# Minibinder variants against a bacterial cupin type-2 domain-containing protein

Target, a bacterial cupin type-2 domain-containing protein: MPPSFGNLFAGLGCPVEGEVFEDLLRLGRLRIERILSSEYRDGELYDQSQDEWVCLLQGTARLWIDGETVRLEAGDYRFIPAHTPHRVLETSREPHCLWLAVHLHPEGGEEPVAPSE

Starting minibinder: GPPPPPPGILRTPEGRRAMLARIRRNPKNPAWRERAIRYLAEKIVEAMESMRDKNGQPRKMTKEEHREFIDLIMMLLELSAAAQ

Predicted starting complex, target first:
Amino acid sequence: MPPSFGNLFAGLGCPVEGEVFEDLLRLGRLRIERILSSEYRDGELYDQSQDEWVCLLQGTARLWIDGETVRLEAGDYRFIPAHTPHRVLETSREPHCLWLAVHLHPEGGEEPVAPSE
Amino acid sequence: GPPPPPPGILRTPEGRRAMLARIRRNPKNPAWRERAIRYLAEKIVEAMESMRDKNGQPRKMTKEEHREFIDLIMMLLELSAAAQ
């Protein structure tokens, strides 16, 4: 279960459907996670209270961010400020998508991270 | 015990690599591994906060800024794993 740190590409297995989220670090306001995505389209709409930097490490994807559609290739990133609606429009299958996400939660927001985002 | 690392060692990639090597050789010194982890996390937070322009909109990071950000993340993750 704990990820093998030191190689973000270790332990890759394509989920049958949906996404697999792996917490890499939780420290104060900072959350870092690795995400493995199956091929999918029209993901859920998110509108979150934290800032997010998300980088695609493998695969291709299309994101909708507050009215803008962008295509990402491996190495591309987007910074998504808090309270910015966004969703994944599609993800590739060959290869499947591998993401690295860094979240910065607001200070004084003691709300726990109950629902995953 | 081994001497504390020089001030500012974590500011450069070379210093970060040297710090990792020190920790891998002597994993029993948790106090200043913890300080290094906190320093890197603070720098990552500062970098994230700088990703907005004066109007609160996302700004484009320079290639150097983006590489530095990734270095900070990778170092923090590796340092945290070495703490076992």

All structures and binding effects described here are computed predictions, and none has been measured.

## The connecting loop and its flanking helices

The change P58A is predicted to be neutral for binding relative to the parent, meaning the best design so far, here the starting sequence. Binder P58 lies in the loop connecting helices 2 and 3 and rests against the target's F79 and P81. Alanine reaches the same residues, which suggests that a small nonpolar side chain serves as well as the proline ring. The parent is kept.

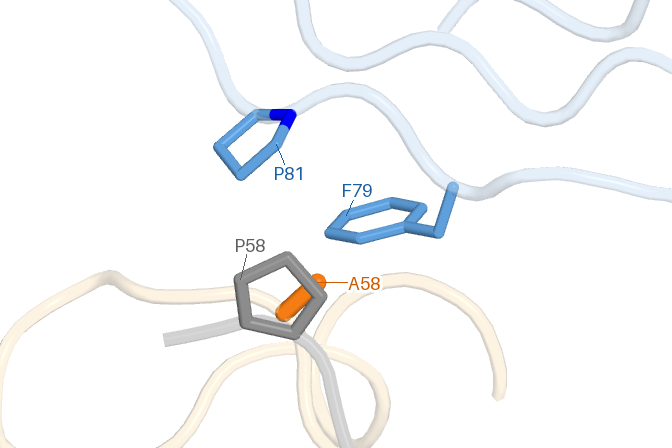
P58A beside target residues F79 and P81, with the old side chain in gray, the new one in orange and the target's residues in blue. Here and below, any dashes link polar atoms that lie close in one sampled model; the discussion ignores those that don't recur across predictions.

In silico, I44V together with S80A should not appreciably alter affinity. On binder helix 2, valine preserves the hydrophobic contact that I44 makes with the target's L30. On helix 3, position 80 only grazes the target's L25, whether it is serine or alanine. Binder I73 loses contact with the target's W53 at no evident cost. Neither change is carried forward.

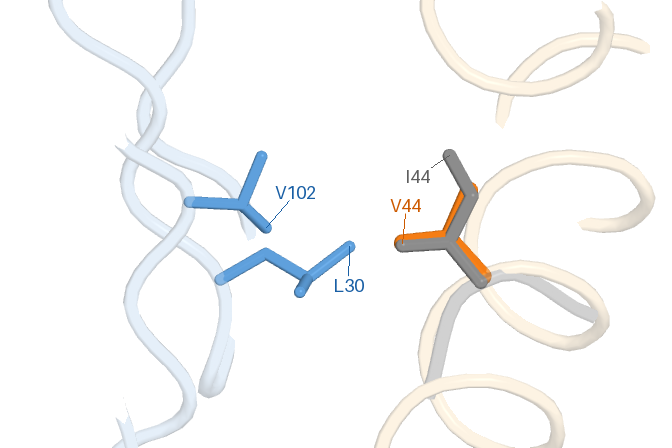
I44V with the target's L30 and V102.

The variant combining M51K and F69L is predicted to be a much weaker binder than the parent. Binder M51, on helix 2, lies against the target's W53 and F79, whereas lysine retains only F79. On helix 3, leucine still meets W53 as F69 does. Nearby contacts also shift, with binder R52 and P58 both losing the target's F79. Placing a charge beside these aromatic rings is a plausible cause, but the smaller side chain at 69 may share the blame. Both changes are discarded.

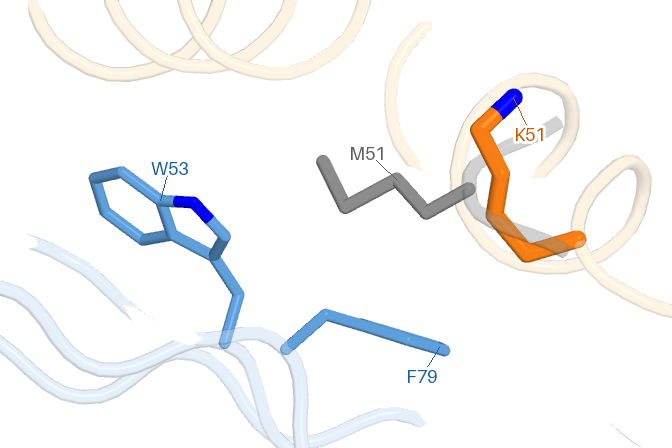
M51K with the target's W53 and F79.

With M51Y and H66M, computed binding comes out weaker than for the parent. Methionine at binder position 66, on helix 3, keeps the histidine's contacts with the target's W53 and Y77. Tyrosine at 51, like lysine, touches the target's F79 but no longer W53. This shared loss suggests that a flexible, nonpolar methionine fits against both rings better than a charged or rigid side chain, although neither variant changes position 51 alone. The parent stays.

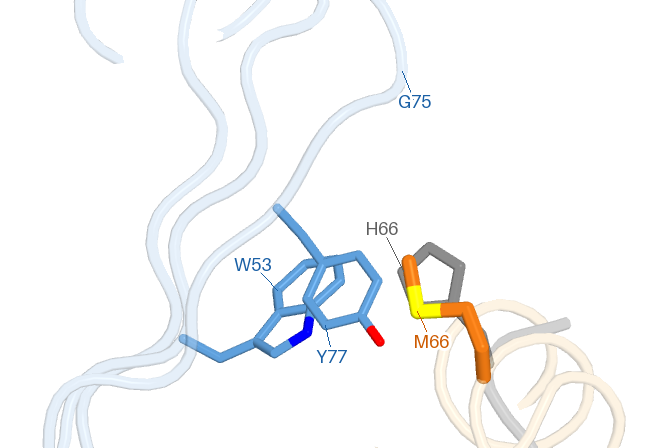
H66M with the target's W53, G75 and Y77.

## The helices against the target's strands

For I44R, predicted binding worsens sharply. The parent's isoleucine on helix 2 sits against the target's L30, but with arginine the binder cannot be placed reliably on the target, so no new contacts can be described. A long, charged side chain is probably hard to accommodate against this hydrophobic strand residue. The change is rejected.

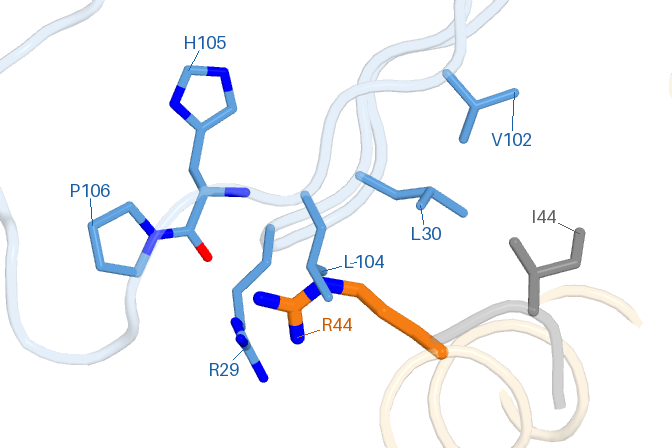
I44R laid onto the parent's pose, with target residues including R29, L30, V102 and L104.

With F69Y on the binder, modelled affinity roughly matches that of the parent. Tyrosine on helix 3 lies against the target's W53 just as phenylalanine does. The aromatic ring is preserved, and the added hydroxyl appears neither to help nor to interfere. F69 is retained.

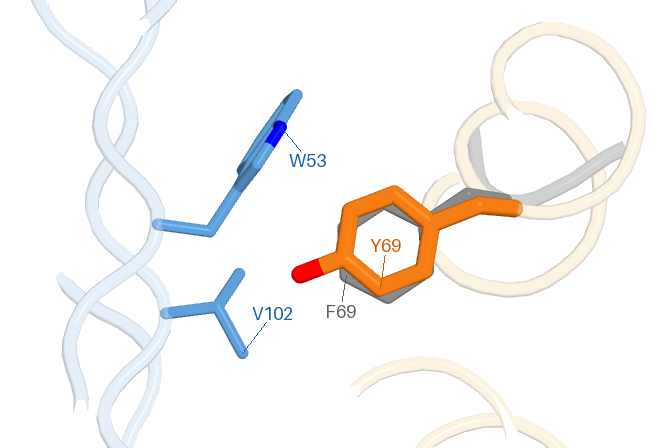
F69Y with the target's W53 and V102.

The change E49A is predicted to be neutral for binding. Binder E49, on helix 2, forms a salt bridge with R29 in a target loop, while alanine has no lasting contact with the target. The ion pair therefore seems to contribute little, as is common where water competes for both charges. The parent is unchanged.

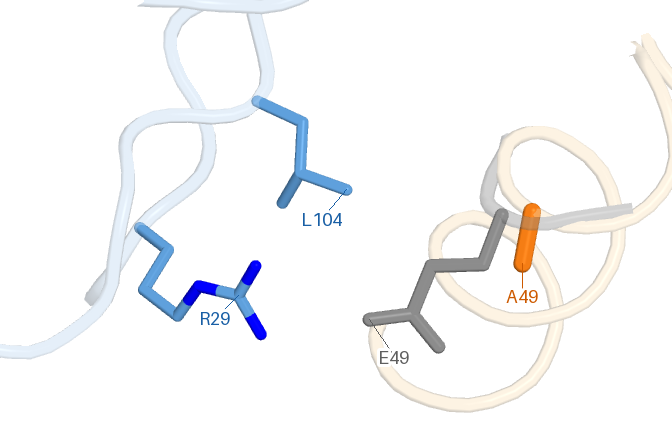
E49A with the target's R29 and L104.

In silico, M48V should leave affinity about where it is. Binder M48 extends from helix 2 to the target's D51, E52, W53, V102 and L104. The shorter valine reaches only L104, which binder E49 now also touches. The contacts do not readily explain why so large a loss is tolerated, though it may be enough for position 48 to stay nonpolar beside the target's L104. Methionine is kept.

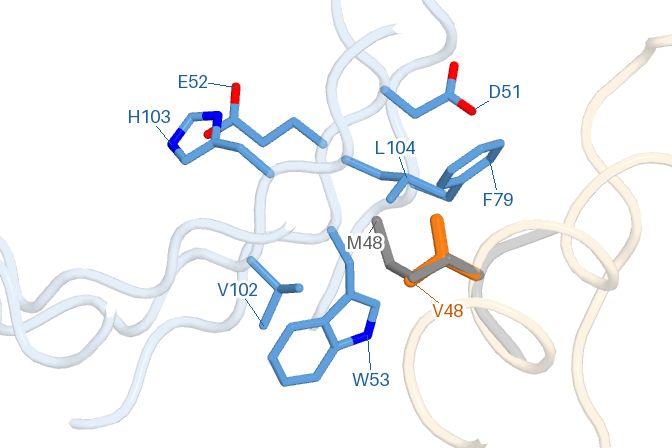
M48V with target residues including D51, E52, W53, V102 and L104.

The I44D variant is expected to bind far more weakly than the parent. Aspartate replaces the helix 2 isoleucine that meets the target's L30, and again no dependable bound arrangement emerges. Charges of either sign fare badly here, while valine is tolerated in the variant with S80A. The likely requirement is hydrophobic character, and aspartate's poor fit to helices may add to the penalty. I44 stays.

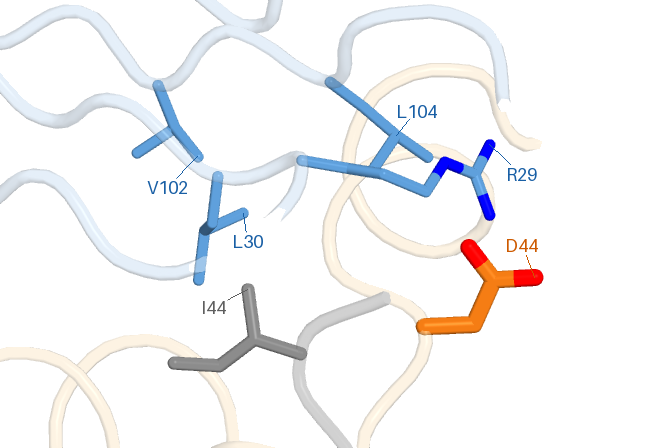
I44D laid onto the parent's pose, with the target's R29, L30, V102 and L104.

## The margins of the interface

With A41Y and R52K, predicted binding comes out stronger than for the parent. Binder A41, on helix 2, only brushes the target's L27 and L30. Tyrosine lies against L27, G28 and L30 and makes a hydrogen bond to the backbone of the target's R29. In the binder's connecting loop, K52 keeps the arginine's salt bridge with the target's D51 and its contact with F79, but gives up P81. Binder M48, P58 and I73 lose contact with the target's D51, F79 and W53, respectively.

The tyrosine is the more likely source of the gain, since its ring covers nonpolar surface and its hydroxyl can satisfy a backbone polar group. No variant separates the two changes, however, and both are carried into the new parent.

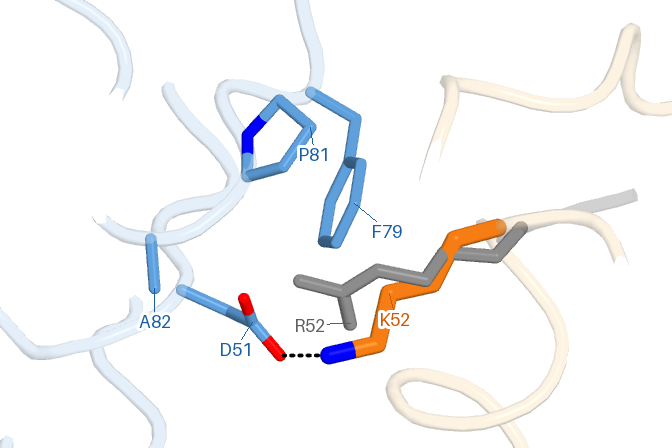
R52K with the target's D51, F79, P81 and A82.

For I37P, modelled binding worsens. Binder I37, on helix 2, makes only glancing contact with the target's L27, and proline makes none that persists. So small a loss is unlikely to be the whole explanation. Proline lacks the amide hydrogen needed for helical hydrogen bonding and may distort the helix one turn before binder Y41. The change is dropped.

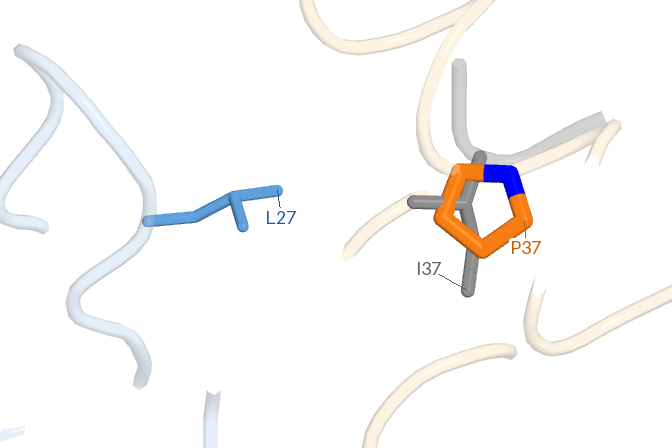
I37P with the target's L27.

With A82I on the binder, predicted affinity rises relative to the parent. A82 lies in the tail after helix 3 and touches the target's F5. Isoleucine has no persistent target contact, and binder R24 and E78 lose their contacts with F5 as well. The contacts do not explain the improvement. A82I is carried forward, so the parent now contains Y41, K52 and I82.

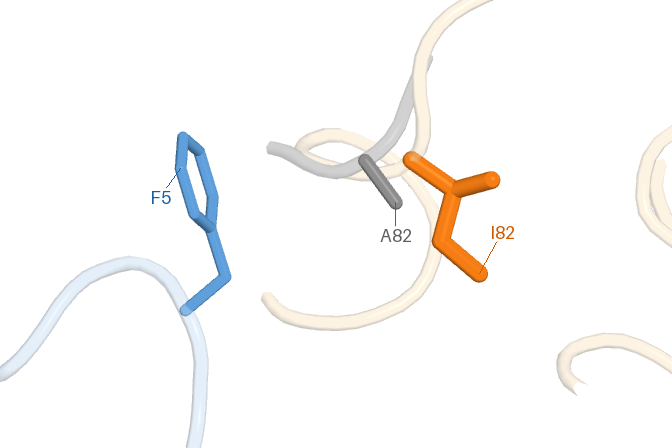
A82I with the target's F5.

## The connecting loop and the chain ends

The changes P58A and I70V together are predicted to be neutral for binding. Alanine in the loop keeps the proline's contact with the target's P81, and valine on helix 3 keeps the isoleucine's contact with the target's W53. Elsewhere, binder R24 regains the target's F5, while binder E49 touches the target's L104 and approaches the like charge of its D51. Both smaller side chains appear adequate, but neither is adopted.

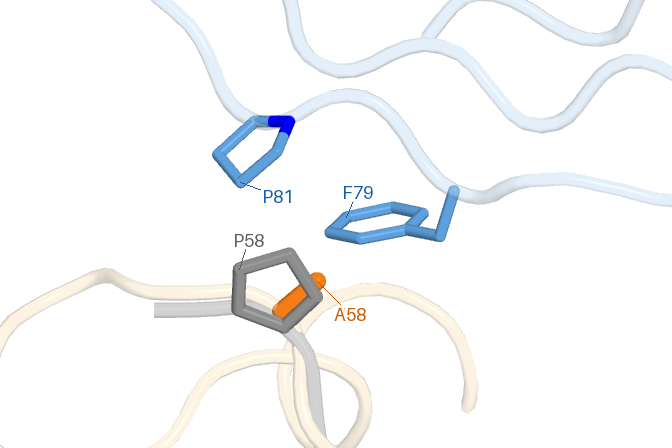
P58A, from the variant with I70V, beside the target's F79 and P81.

In silico, M61V should make little difference to affinity. Binder M61 reaches from the connecting loop to the target's Y77, which the shorter valine only skims. Binder M48 and P58 recover contact with the target's D51 and F79, respectively. Either these gains compensate or close contact between position 61 and Y77 matters little. The parent keeps M61.

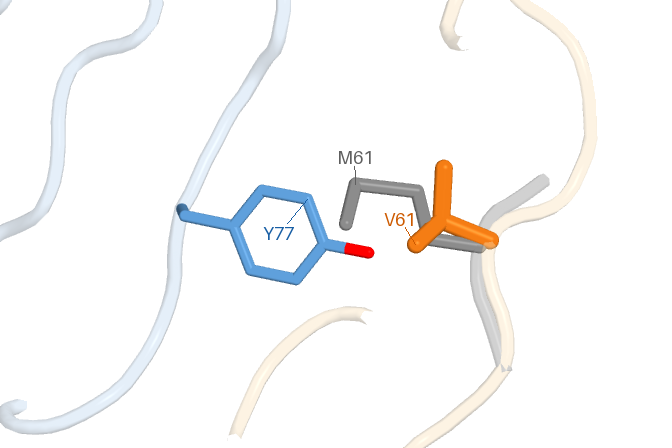
M61V with the target's Y77.

The P58A variant, built this time from the parent containing Y41, K52 and I82, is predicted to bind neither more strongly nor more weakly. Alanine again takes the proline's place against the target's P81, and binder K52 adds close contact to its salt bridge with the target's D51. As in the starting design, the proline ring seems dispensable, but replacing it brings no advantage and the parent stands.

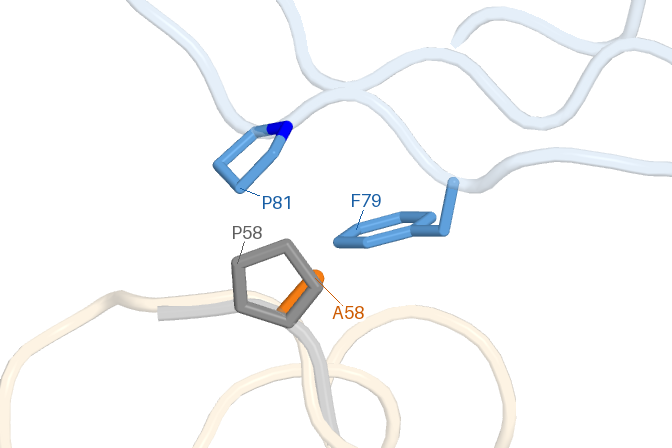
P58A alone, with the target's F79 and P81.

With A83L, computed binding comes out about equal to that of the parent. Neither side chain at this position in the binder's C-terminal tail engages the target consistently, so the extra hydrophobic bulk probably has nothing to cover. Binder M48, E49 and F69 pick up contacts with the target's D51, L104 and V102, respectively, without apparent benefit. The change is not kept.

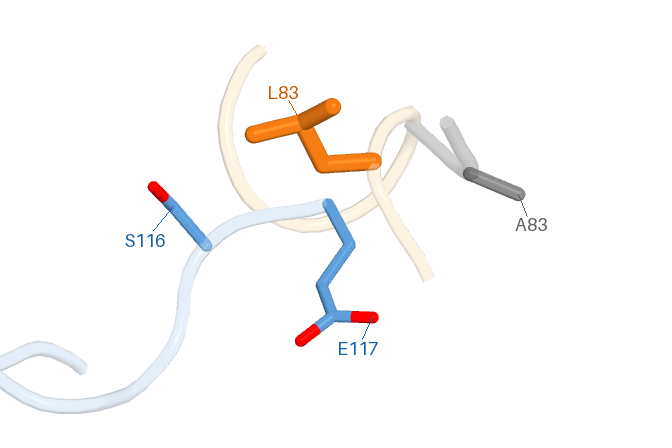
A83L with the target's S116 and E117.

For P7A combined with M61V, predicted binding holds. Position 7, in the binder's proline-rich N-terminal segment, stays clear of the target as either residue. V61 again reduces the contact with the target's Y77 to a light touch, while binder M48 and E49 gain the target's D51 and L104, respectively. The result agrees with that for M61V alone and suggests that P7 has little role in binding. The parent is retained.

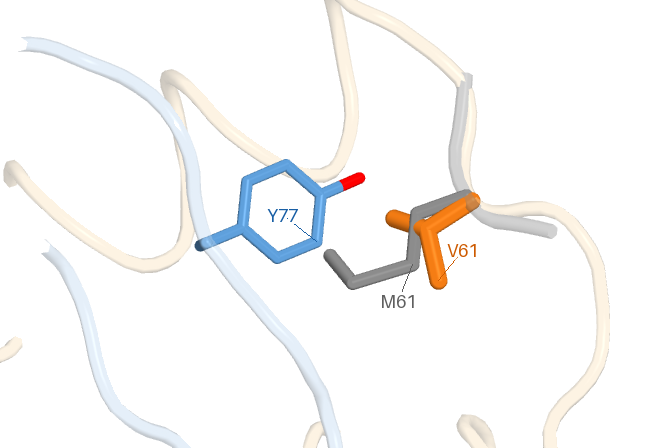
M61V, from the variant with P7A, beside the target's Y77.

With Q57K and P58A on the binder, modelled affinity is comparable to that of the parent. Q57, in the connecting loop, has no regular partner on the target, whereas lysine forms a salt bridge with the target's D66. A58 touches the target's F79 as well as P81, and binder K52 draws closer to the target's D51 and P81. Since P58A alone is neutral, the new ion pair appears to add little, perhaps because it is exposed to water. Neither change is adopted.

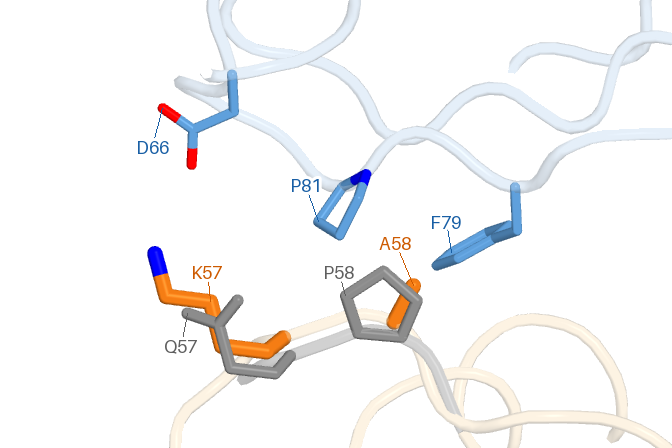
Q57K and P58A with the target's D66, F79 and P81.

## What the target wants from a binder

The best design overall carries A41Y, R52K and A82I. It is predicted to bind more strongly than the starting design, and its interface is modelled with confidence.

Its sequence is: GPPPPPPGILRTPEGRRAMLARIRRNPKNPAWRERAIRYLYEKIVEAMESMKDKNGQPRKMTKEEHREFIDLIMMLLELSAIAQ

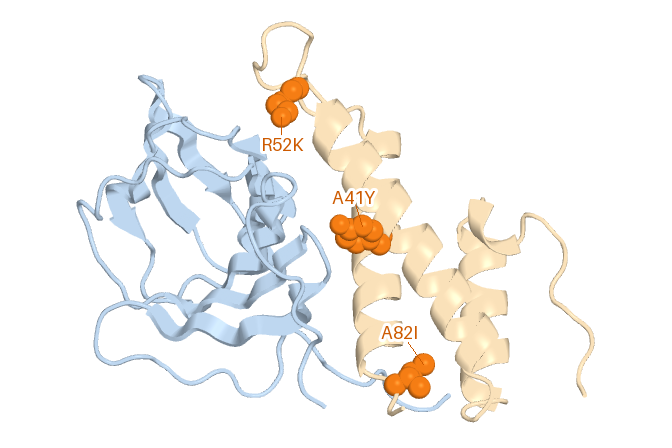
The whole final complex, with the target in pale blue, the binder in pale orange and the side chains that differ from the start as orange spheres.

The predictions favor a largely hydrophobic face laid across the target's strands. On binder helix 2, position 44 needs a nonpolar side chain, such as isoleucine or valine, against the target's L30, while V45 and M48 cover the target's L104. Methionine is the preferred residue among those tried at 51, where it spans the target's W53 and F79, although the alternatives come only in paired changes. Tyrosine at 41, against the target's L27 to L30, is favored together with lysine at 52, which maintains the salt bridge to the target's D51.

On helix 3, binder H66, F69 and I70 gather around the target's W53, with tyrosine acceptable at 69 and valine at 70. Binder I73, M74, L76, L77 and A81 extend the nonpolar face over the target's F5, L8, L24, L25, I32 and V102, but these positions are not varied, so their preferences are untested. Isoleucine is favored at binder position 82 for reasons the contacts do not reveal.

Smaller side chains at binder positions 48, 58 and 61 are predicted to be tolerated, and the salt bridges from 49 and 57 make little computed difference. The predictions argue most strongly against a charge of either sign at 44. They also disfavor proline at 37 within helix 2 and, with less certainty about the cause, replacements at 51 that give up contact with the target's W53.